# Designing a minibinder for a putative TetR family regulator

The surface the binder covers is built mostly from helices, with short loops between them, and it mixes hydrophobic side chains with charged ones. It belongs to a putative TetR family transcriptional regulator from Chloroflexota, and the sequence shown may be one domain of that protein.

Target sequence: MAQGYHGTSMRQIAQRAGLTLGGVYTHFASKEEIWKAVLFERHPYHTILPVLRATKEETVEMFLRNAARRLVSELGKHNDLLRMMFIELVEFNGVHLPALYERIAPEIVPLFELVRSAEGSLRTIPPLILARSFLGFFFSYYITEAMLPPSLLAQMGEDALDTFIDIYLHGVLA

Starting binder, 70 residues in three helices: SEDEELLRQIIAAIYYRLKGIGDVDLFKEFYDIVKDYEKSPDFDKALKKLDKLLDKLEEAEKEKEEEEEQ

Predicted complex (target, then binder):
């Protein structure tokens, strides 16, 4: 018997995986590369960006209000987002986040450039800062809602998001 | 070793197929297999898990092909 279970199993699995004789892959998938692919392919921005782009309003204020509500709603649909962020932050110290944001920024910044260009309604704020503050502020709402005890959330009532939106708007509207 | 090299090639092949499907749950399962192997190398354990993952991957590829033909 020239082959044990180990050797036979490897060749069978190689064939199932699609590996041909002589192997053409020069790049090995480490756990870091696999995780980076999960992070980049399944990050909620893929669903959030289209929803934000579809937000059509007559005023900058109405746009920001509706965009914030849609953003928080979409984040709430992604039950694995916190788990993904936990893995990235704890196991990888957040090292893949800068590259992710470099990929996202070209998709986000033009949206906020258009919002900023409706000048009668906003303070002079650079578009990248406007995007960062908007996304960061409402992501913090999402995060803290997921982390707070239900009794404390109940004390804040149903209008907590509207209060967050009002706080943000008073900071950015002229 | 020759076995380690072949395992790495198997992992790479599966990685590229998973990338084509884009299924988060399968990716996370694959990540766990590779992480466990890197932490505590065990060829038989890794191969059994990869074989089982390939069952799920083949099903996902079939479902995606059926959806694209609709």
């Amino acid at each position: 018997m020239a082959q044990g279970y180990h050797g036979t199993s490897m060749r069978q699995i190689a064939q199932r995986a699609g590996l041909t004789l002589g192997g053409v892959y020069t790049h090995f998938a480490s756990k870091e590369e696999i995780w980076k692919a999960v992070l980049f392919e399944r990050h909620p921005y893929h669903t959030i960006l289209p929803v934000l782009r579809a937000t059509k309003e007559e005023t900058v204020e109405m746009f920001l209000r509706n965009a914030a509500r849609r953003l928080v709603s979409e984040l709430g649909k992604h039950n694995d987002l916190l788990r993904m962020m936990f893995i990235e932050l704890v196991e990888f110290n957040g090292v893949h986040l800068p590259a992710l944001y470099e990929r996202i920024a070209p998709e986000i910044v033009p949206l906020f450039e258009l919002v900023r260009s409706a000048e009668g309604s906003l303070r002079t704020i650079p578009p990248l800062i406007l995007a960062r503050s908007f996304l960061g502020f409402f992501f913090s709402y999402y995060i803290t809602e997921a982390m707070l005890p239900p009794s404390l959330l109940a004390q804040m009532g149903e209008d907590a998001l509207d209060t967050f939106i009002d706080i943000y708007l008073h900071g950015v509207l002229a | 070793s020759e076995d380690e090299e072949l395992l790495r090639q198997i992992i790479a092949a599966i990685y590229y197929r998973l990338k084509g499907i884009g299924d988060v749950d399968l990716f996370k399962e694959f990540y766990d297999i590779v992480k466990d192997y890197e932490k505590s190398p065990d060829f038989d354990k890794a191969l059994k898990k990869l074989d089982k993952l390939l069952d799920k991957l083949e099903e996902a590829e079939k479902e995606k092909e059926e959806e694209e033909e609709q």

All structures and binding effects here are inferred by computation rather than measured. Each mutant is made from the best design so far, called the template, and edited residues are always the binder's. The starting design has no reliably predicted position on the target, so its contacts are unknown.

Mutant 1. Arginine in place of Glu5, asparagine in place of Glu38 and proline in place of Glu58 remove one acid from each helix. With these edits, the binder may well bind less avidly, the prediction suggests. No dependable pose explains why, though proline could disturb helix 3.

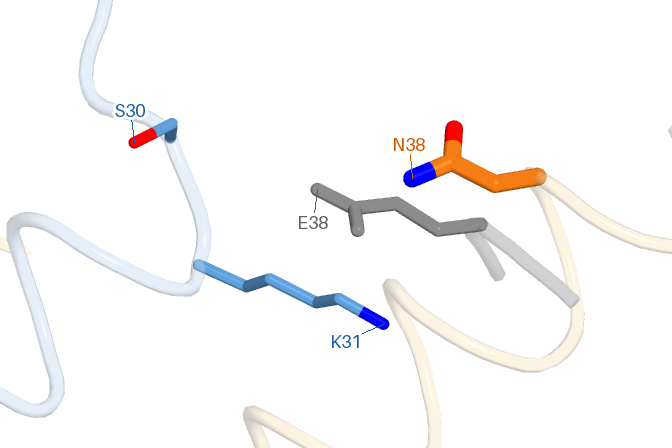
Asparagine in place of Glu38 near target Ser30 and Lys31, with the old side chain gray, the new one orange and target residues blue. These views use one predicted model apiece and draw its polar contacts as dashes; the discussion ignores those that don't recur across predictions.

Mutant 2. Glutamine in place of Glu38, in helix 2, keeps the side chain's length and removes its charge. The computed verdict is detrimental. Contacts remain undefined, but this lone edit suggests that negative charge is useful here.

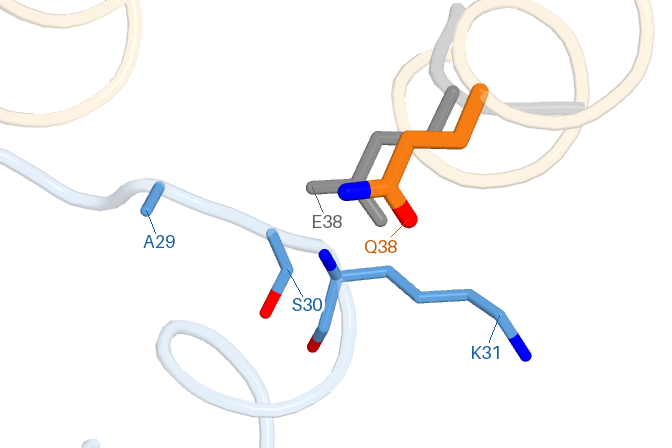
Glutamine in place of Glu38, with target Ala29, Ser30 and Lys31.

Mutant 3. Helix 1 takes glutamine in place of Arg8, while helix 3 takes glutamate in place of Asp44 and asparagine in place of Asp51. Once these edits are made, the binder is expected to grip more loosely than the template. Its placement is uncertain, and no single edit can be blamed.

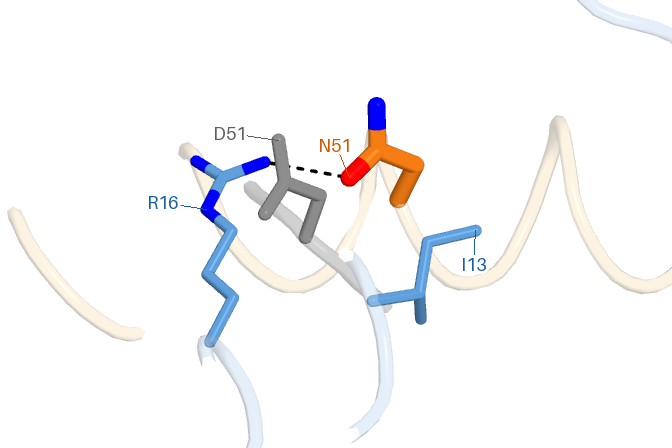
Asparagine in place of Asp51, with target Ile13 and Arg16.

Mutant 4. Alanine in place of Val24 and tyrosine in place of Phe30 alter helix 2, and alanine in place of Asp51 alters helix 3. Carrying these edits, the modelled complex appears less stable. There are no trustworthy contacts to consult, although mutant 3 also loses the acid at position 51.

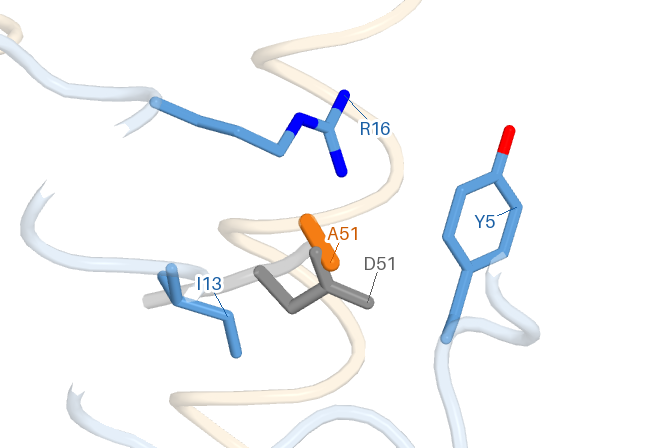
Alanine in place of Asp51, with target Tyr5, Ile13 and Arg16.

Mutant 5. The edits are alanine in place of Leu7 in helix 1, proline in place of Asp23 in the following loop, and alanine in place of Val34 in helix 2. The binder is predicted to bind less avidly. Its pose is unresolved, but trimming two hydrophobic side chains could weaken packing.

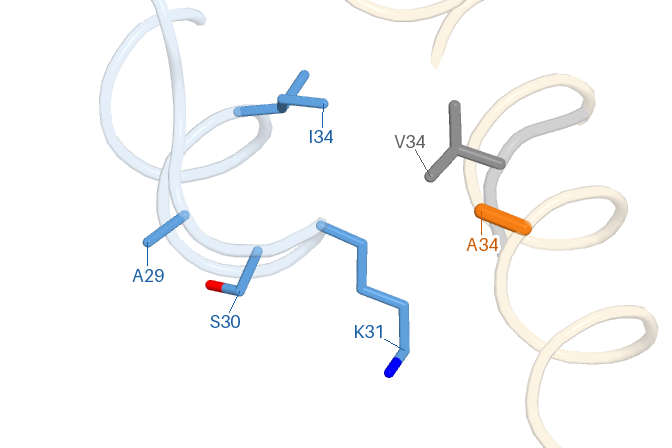
Alanine in place of Val34, with target Ala29, Ser30, Lys31 and Ile34.

Mutant 6. Phenylalanine in place of Tyr16 removes one hydroxyl from helix 1. The predicted effect is detrimental. The hydroxyl seems useful, though no partner for it can be identified.

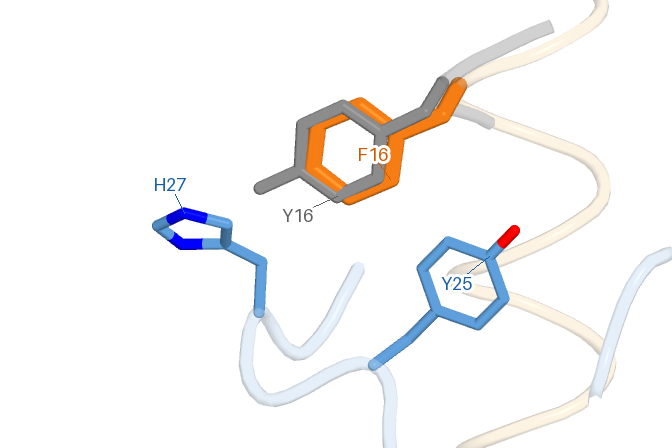
Phenylalanine in place of Tyr16, with target Tyr25 and His27.

Mutant 7. Aspartate in place of Glu38 shortens the side chain and keeps its charge. The binder is expected to grip about as tightly as the template, which stays unchanged. Read beside mutant 2, this suggests that charge matters more than length here, although the pose is still uncertain.

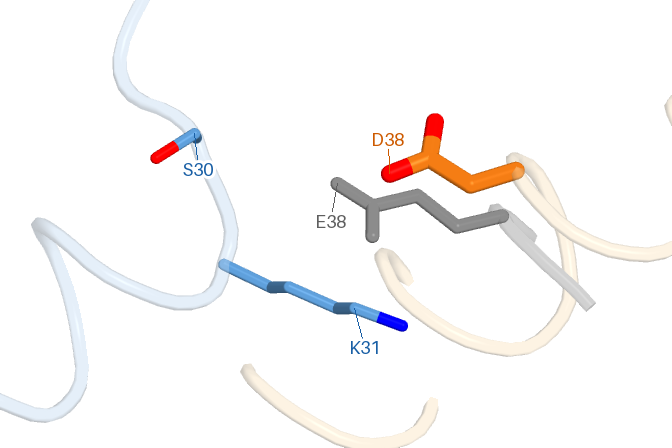
Aspartate in place of Glu38, with target Ser30 and Lys31.

Mutant 8. Proline in place of Val24 constrains the backbone at the start of helix 2. Carrying it, the computed complex appears less stable. Without a settled pose, backbone strain cannot be distinguished from lost valine packing.

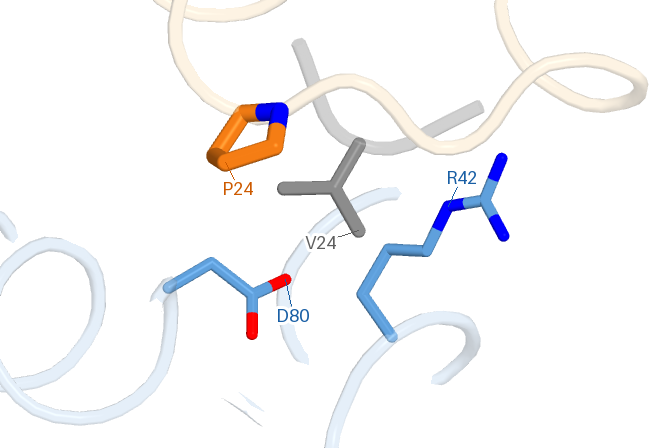
Proline in place of Val24, with target Arg42 and Asp80.

Mutant 9. Tyrosine in place of Leu6 and tryptophan in place of Ile10 put large rings on successive turns of helix 1. With them, the modelled binder may well bind less avidly. Crowding is a plausible cause, but no reliable contacts confirm it.

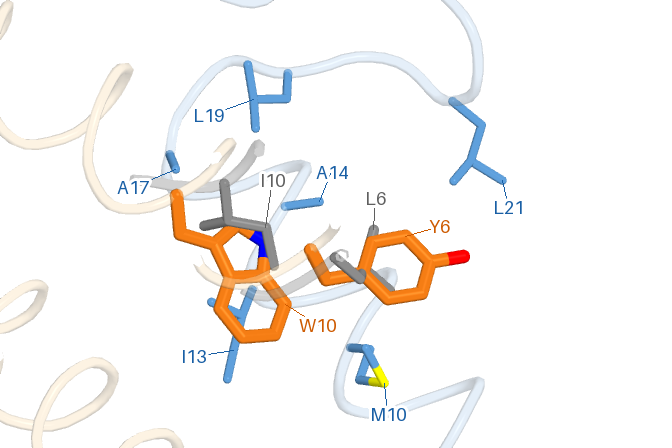
Tryptophan in place of Ile10 and tyrosine in place of Leu6, with target Met10, Ile13, Ala14 and Ala17.

Mutant 10. Asparagine in place of Gln9 and valine in place of Ile11 shorten two side chains in helix 1, alongside histidine in place of Phe30 in helix 2. The computed verdict is inconsequential. The pose remains undefined, and the starting design is still the template.

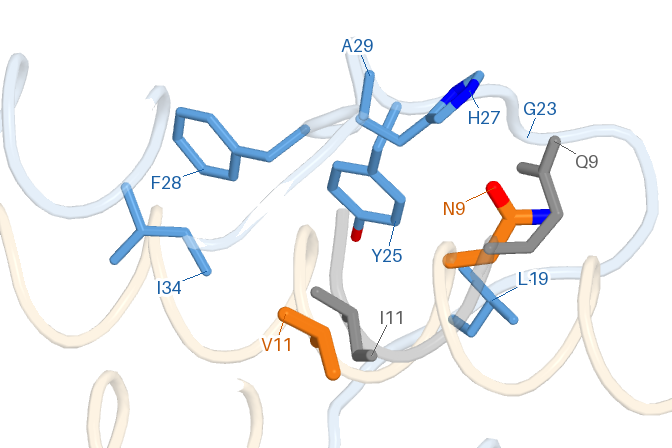
Asparagine in place of Gln9 and valine in place of Ile11, with target Leu19, Phe28, Ala29 and Ile34.

Mutant 11. Each helix exchanges one lysine, with arginine in place of Lys19, methionine in place of Lys28 and glutamine in place of Lys48. Once these edits are made, the binder is predicted to grip more tightly, and it becomes the template. A credible pose now emerges. Arg19 lies against target Glu41, forms a salt bridge with it and makes a backbone hydrogen bond with target Arg42. Met28 rests on target Trp35 and Arg83, while Gln48 has no consistent partner. An uncharged methionine probably suits an aromatic ring and a positive neighbor better than lysine does, but none of the three edits is tested alone.

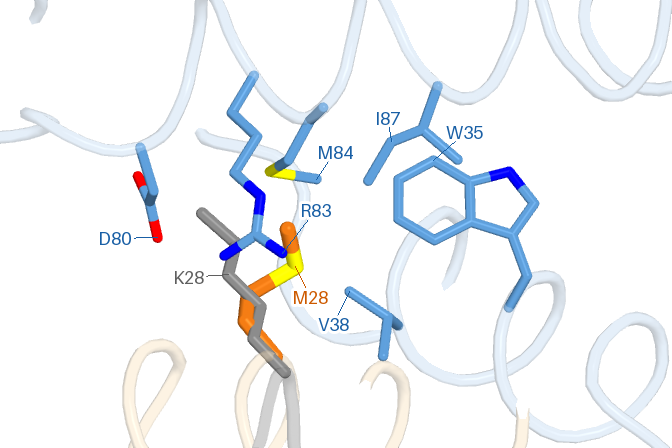
Methionine in place of Lys28, with target Trp35, Val38, Arg83 and Met84.

Mutant 12. Phenylalanine in place of Tyr15 removes the hydroxyl from a helix 1 ring that touches target Ala37. The modelled complex appears more stable, and the edit is carried forward. Phe15 meets target Glu33 and Ile34 as well as Ala37, although binder Phe27 loses contact with that isoleucine. This largely nonpolar patch probably accommodates a plain ring more readily than a hydroxyl that needs a partner.

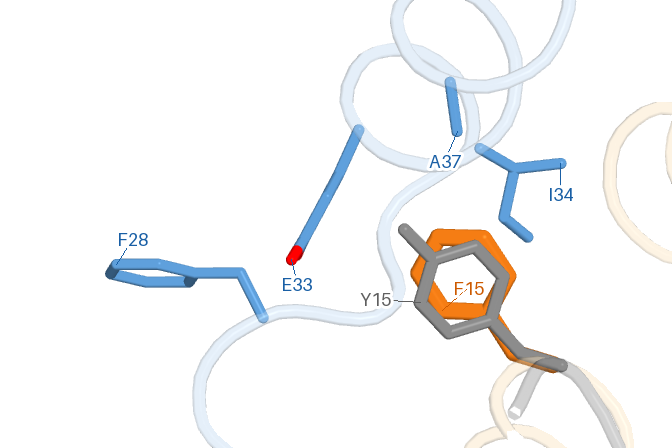
Phenylalanine in place of Tyr15, with target Phe28, Glu33, Ile34 and Ala37.

Mutant 13. Helix 2 takes arginine in place of Lys35 and aspartate in place of Glu38. Both old residues touch target Lys31; Glu38 also hydrogen-bonds to its backbone, and Lys35 forms a salt bridge with target Glu91. With this pair, the binder is predicted to bind more avidly, and both edits join the template. Arg35 keeps the lysine's contacts, while Asp38 trades the hydrogen bond for a salt bridge with target Lys31. Since both charges are preserved, better geometry is a likely explanation, though either edit could supply it.

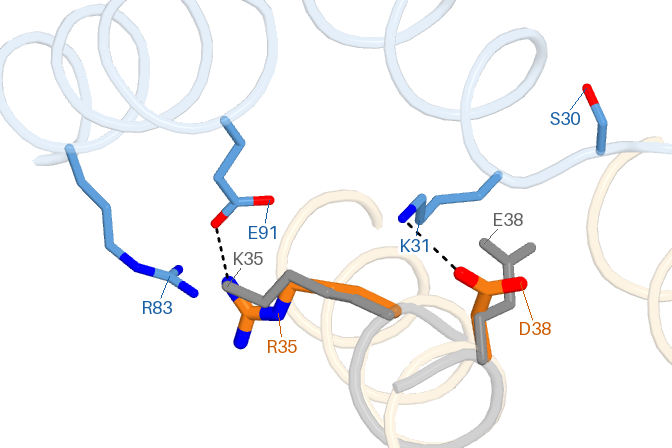
Arginine in place of Lys35 and aspartate in place of Glu38, with target Lys31, Arg83 and Glu91.

Mutant 14. Tyrosine in place of Arg19 puts a neutral ring at the end of helix 1, where arginine pairs with target Glu41. The computed verdict is strongly detrimental. Tyr19 touches that glutamate and makes a backbone hydrogen bond with target Arg42, but the salt bridge is gone. Binder Leu18 and Ile21 also lose their backbone hydrogen bonds with Arg42, and a new contact between binder Met28 and target Met84 does not compensate. The charge pair probably helps hold this whole segment in position.

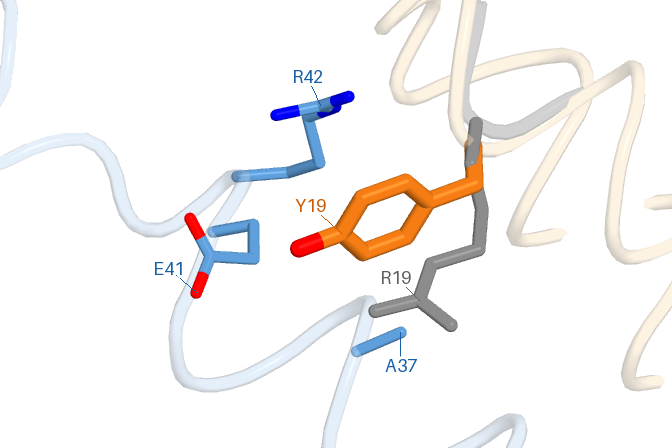
Tyrosine in place of Arg19, with target Ala37, Glu41 and Arg42.

Mutant 15. Helix 2 takes methionine in place of Phe27 and glutamine in place of Tyr31. Phe27 lies on target Ala37, Val38 and Arg42. Tyr31 sits among target Lys31, Ile34, Trp35, Ile87 and Phe92 and hydrogen-bonds to Glu91. Once edited, the binder is expected to grip far more loosely than the template. Met27 retains only target Val38, and Gln31 only Trp35. Binder Ile21 also loses its bond with target Arg42, and binder Arg35 its contact with Lys31. Flexible chains apparently cannot fill the space of the two rings, though their separate contributions are unknown.

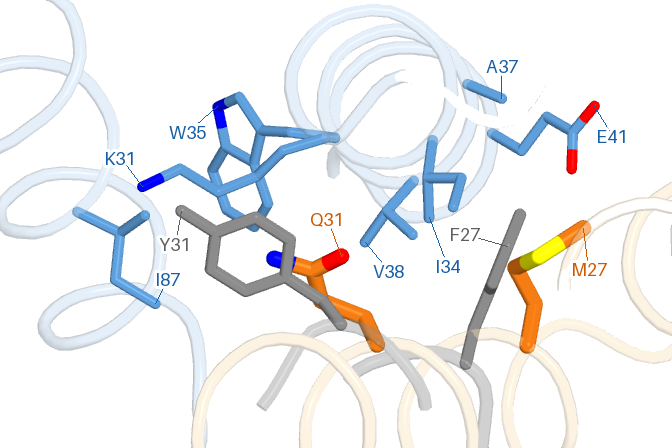
Glutamine in place of Tyr31 and methionine in place of Phe27, with target Ile34, Trp35, Val38 and Ile87.

Mutant 16. The edits are tyrosine in place of Leu7, which only grazes target Met10, and glutamine in place of Glu58, which lies against target Arg16 in a salt bridge. The modelled complex appears about as stable as before, and neither edit is kept. Tyr7 remains marginal, Gln58 hydrogen-bonds to target Arg16, and binder Asp38 loses its salt bridge with target Lys31. Neither of these two bridges seems essential.

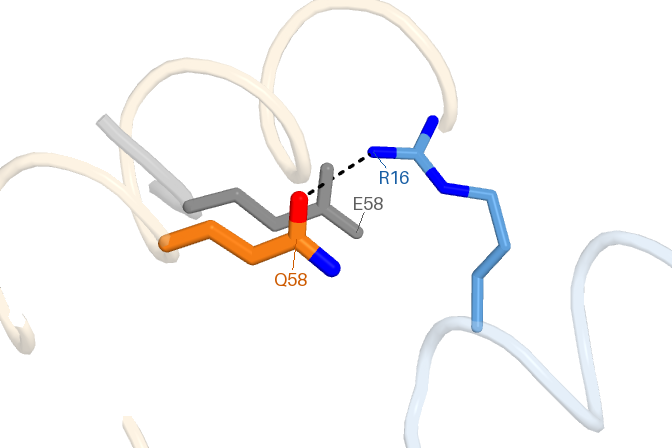
Glutamine in place of Glu58, with target Arg16.

Mutant 17. Tyrosine in place of Phe15 accompanies glutamate in place of Asp44. In the current template, Phe15 touches target Ala29, Ile34 and Ala37, and Asp44 hydrogen-bonds to target His6. The binder may well bind less avidly, by prediction, so the template stands. Tyr15 keeps the same neighbors, while Glu44 gives up the histidine bond and touches target Tyr5. A penalty for the hydroxyl would agree with mutant 12, and one for glutamate with mutant 3, so either or both may contribute.

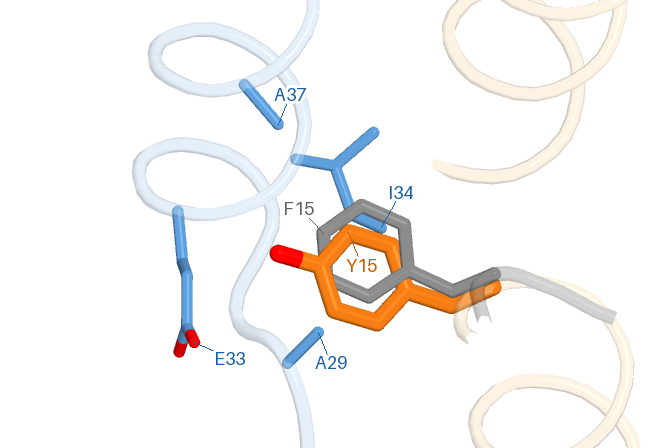
Tyrosine in place of Phe15, with target Ala29, Glu33, Ile34 and Ala37.

Mutant 18. Helix 1 takes arginine in place of Glu5, serine in place of Ala12 and arginine in place of Ala13. Glu5 has no lasting target contact, Ala12 brushes target His27 and Ala29, and Ala13 touches target Ala17, Leu19 and Tyr25. The computed verdict is beneficial, and all three edits are kept. Arg5 reaches target Phe28, Ser12 hydrogen-bonds to the backbone of target Ala29, and Arg13 lies along target Ala17, Gly18 and Leu19. Binder Asp38 loses its salt bridge with target Lys31. Together, the longer side chains and new hydroxyl probably engage the target's loops more fully.

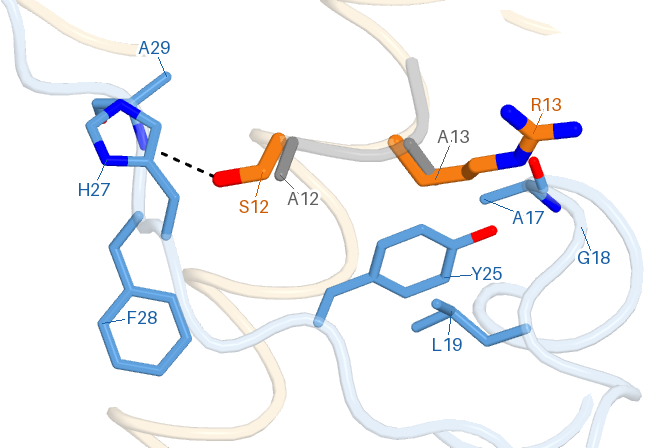
Arginine in place of Ala13 and serine in place of Ala12, with target Ala17, Gly18, Leu19 and Ala29.

Mutant 18 is the best design overall, combining its own edits with those of mutants 11, 12 and 13. It is predicted to bind far better than the starting design, through a confidently modelled interface.

Final sequence: SEDERLLRQIISRIFYRLRGIGDVDLFMEFYDIVRDYDKSPDFDKALQKLDKLLDKLEEAEKEKEEEEEQ

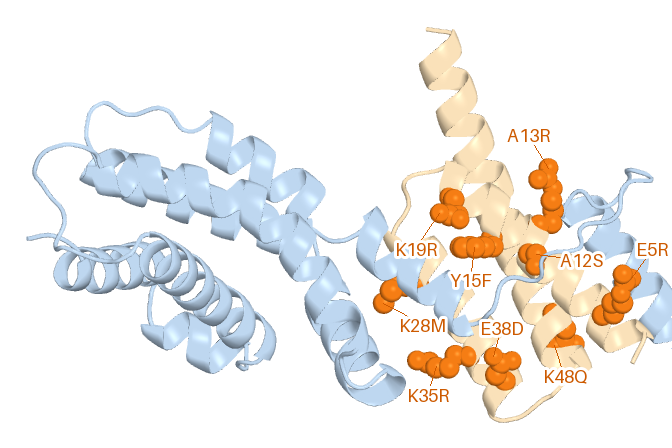
The final complex, with the target pale blue, the binder pale orange and side chains that differ from the start as orange spheres.

The predictions favor an aromatic and hydrophobic center. Binder Phe15, Phe27, Met28 and Tyr31 together cover target Ile34, Trp35, Ala37, Val38 and Ile87. Position 15 does better without a hydroxyl, whereas the hydroxyl of Tyr31 has a partner in target Glu91.

Around this center they favor complementary charges: arginine at binder positions 19 and 35 for target Glu41 and Glu91, and an acid at 38 beside target Lys31. Binder Arg5, Ser12 and Arg13 are supported as a group along the target's loops. In the final model, binder Leu6, Ile10, Phe43 and Leu47 also gather around target Met10, and acids at binder positions 51, 55 and 58 pair with target Arg16, though none of these is tested alone.

The predictions argue most strongly against exchanging Arg19 for tyrosine or removing the rings at 27 and 31 together. They also disfavor a neutral amide at 38, proline at 24, loss of the Tyr16 hydroxyl, and bulky rings at both 6 and 10.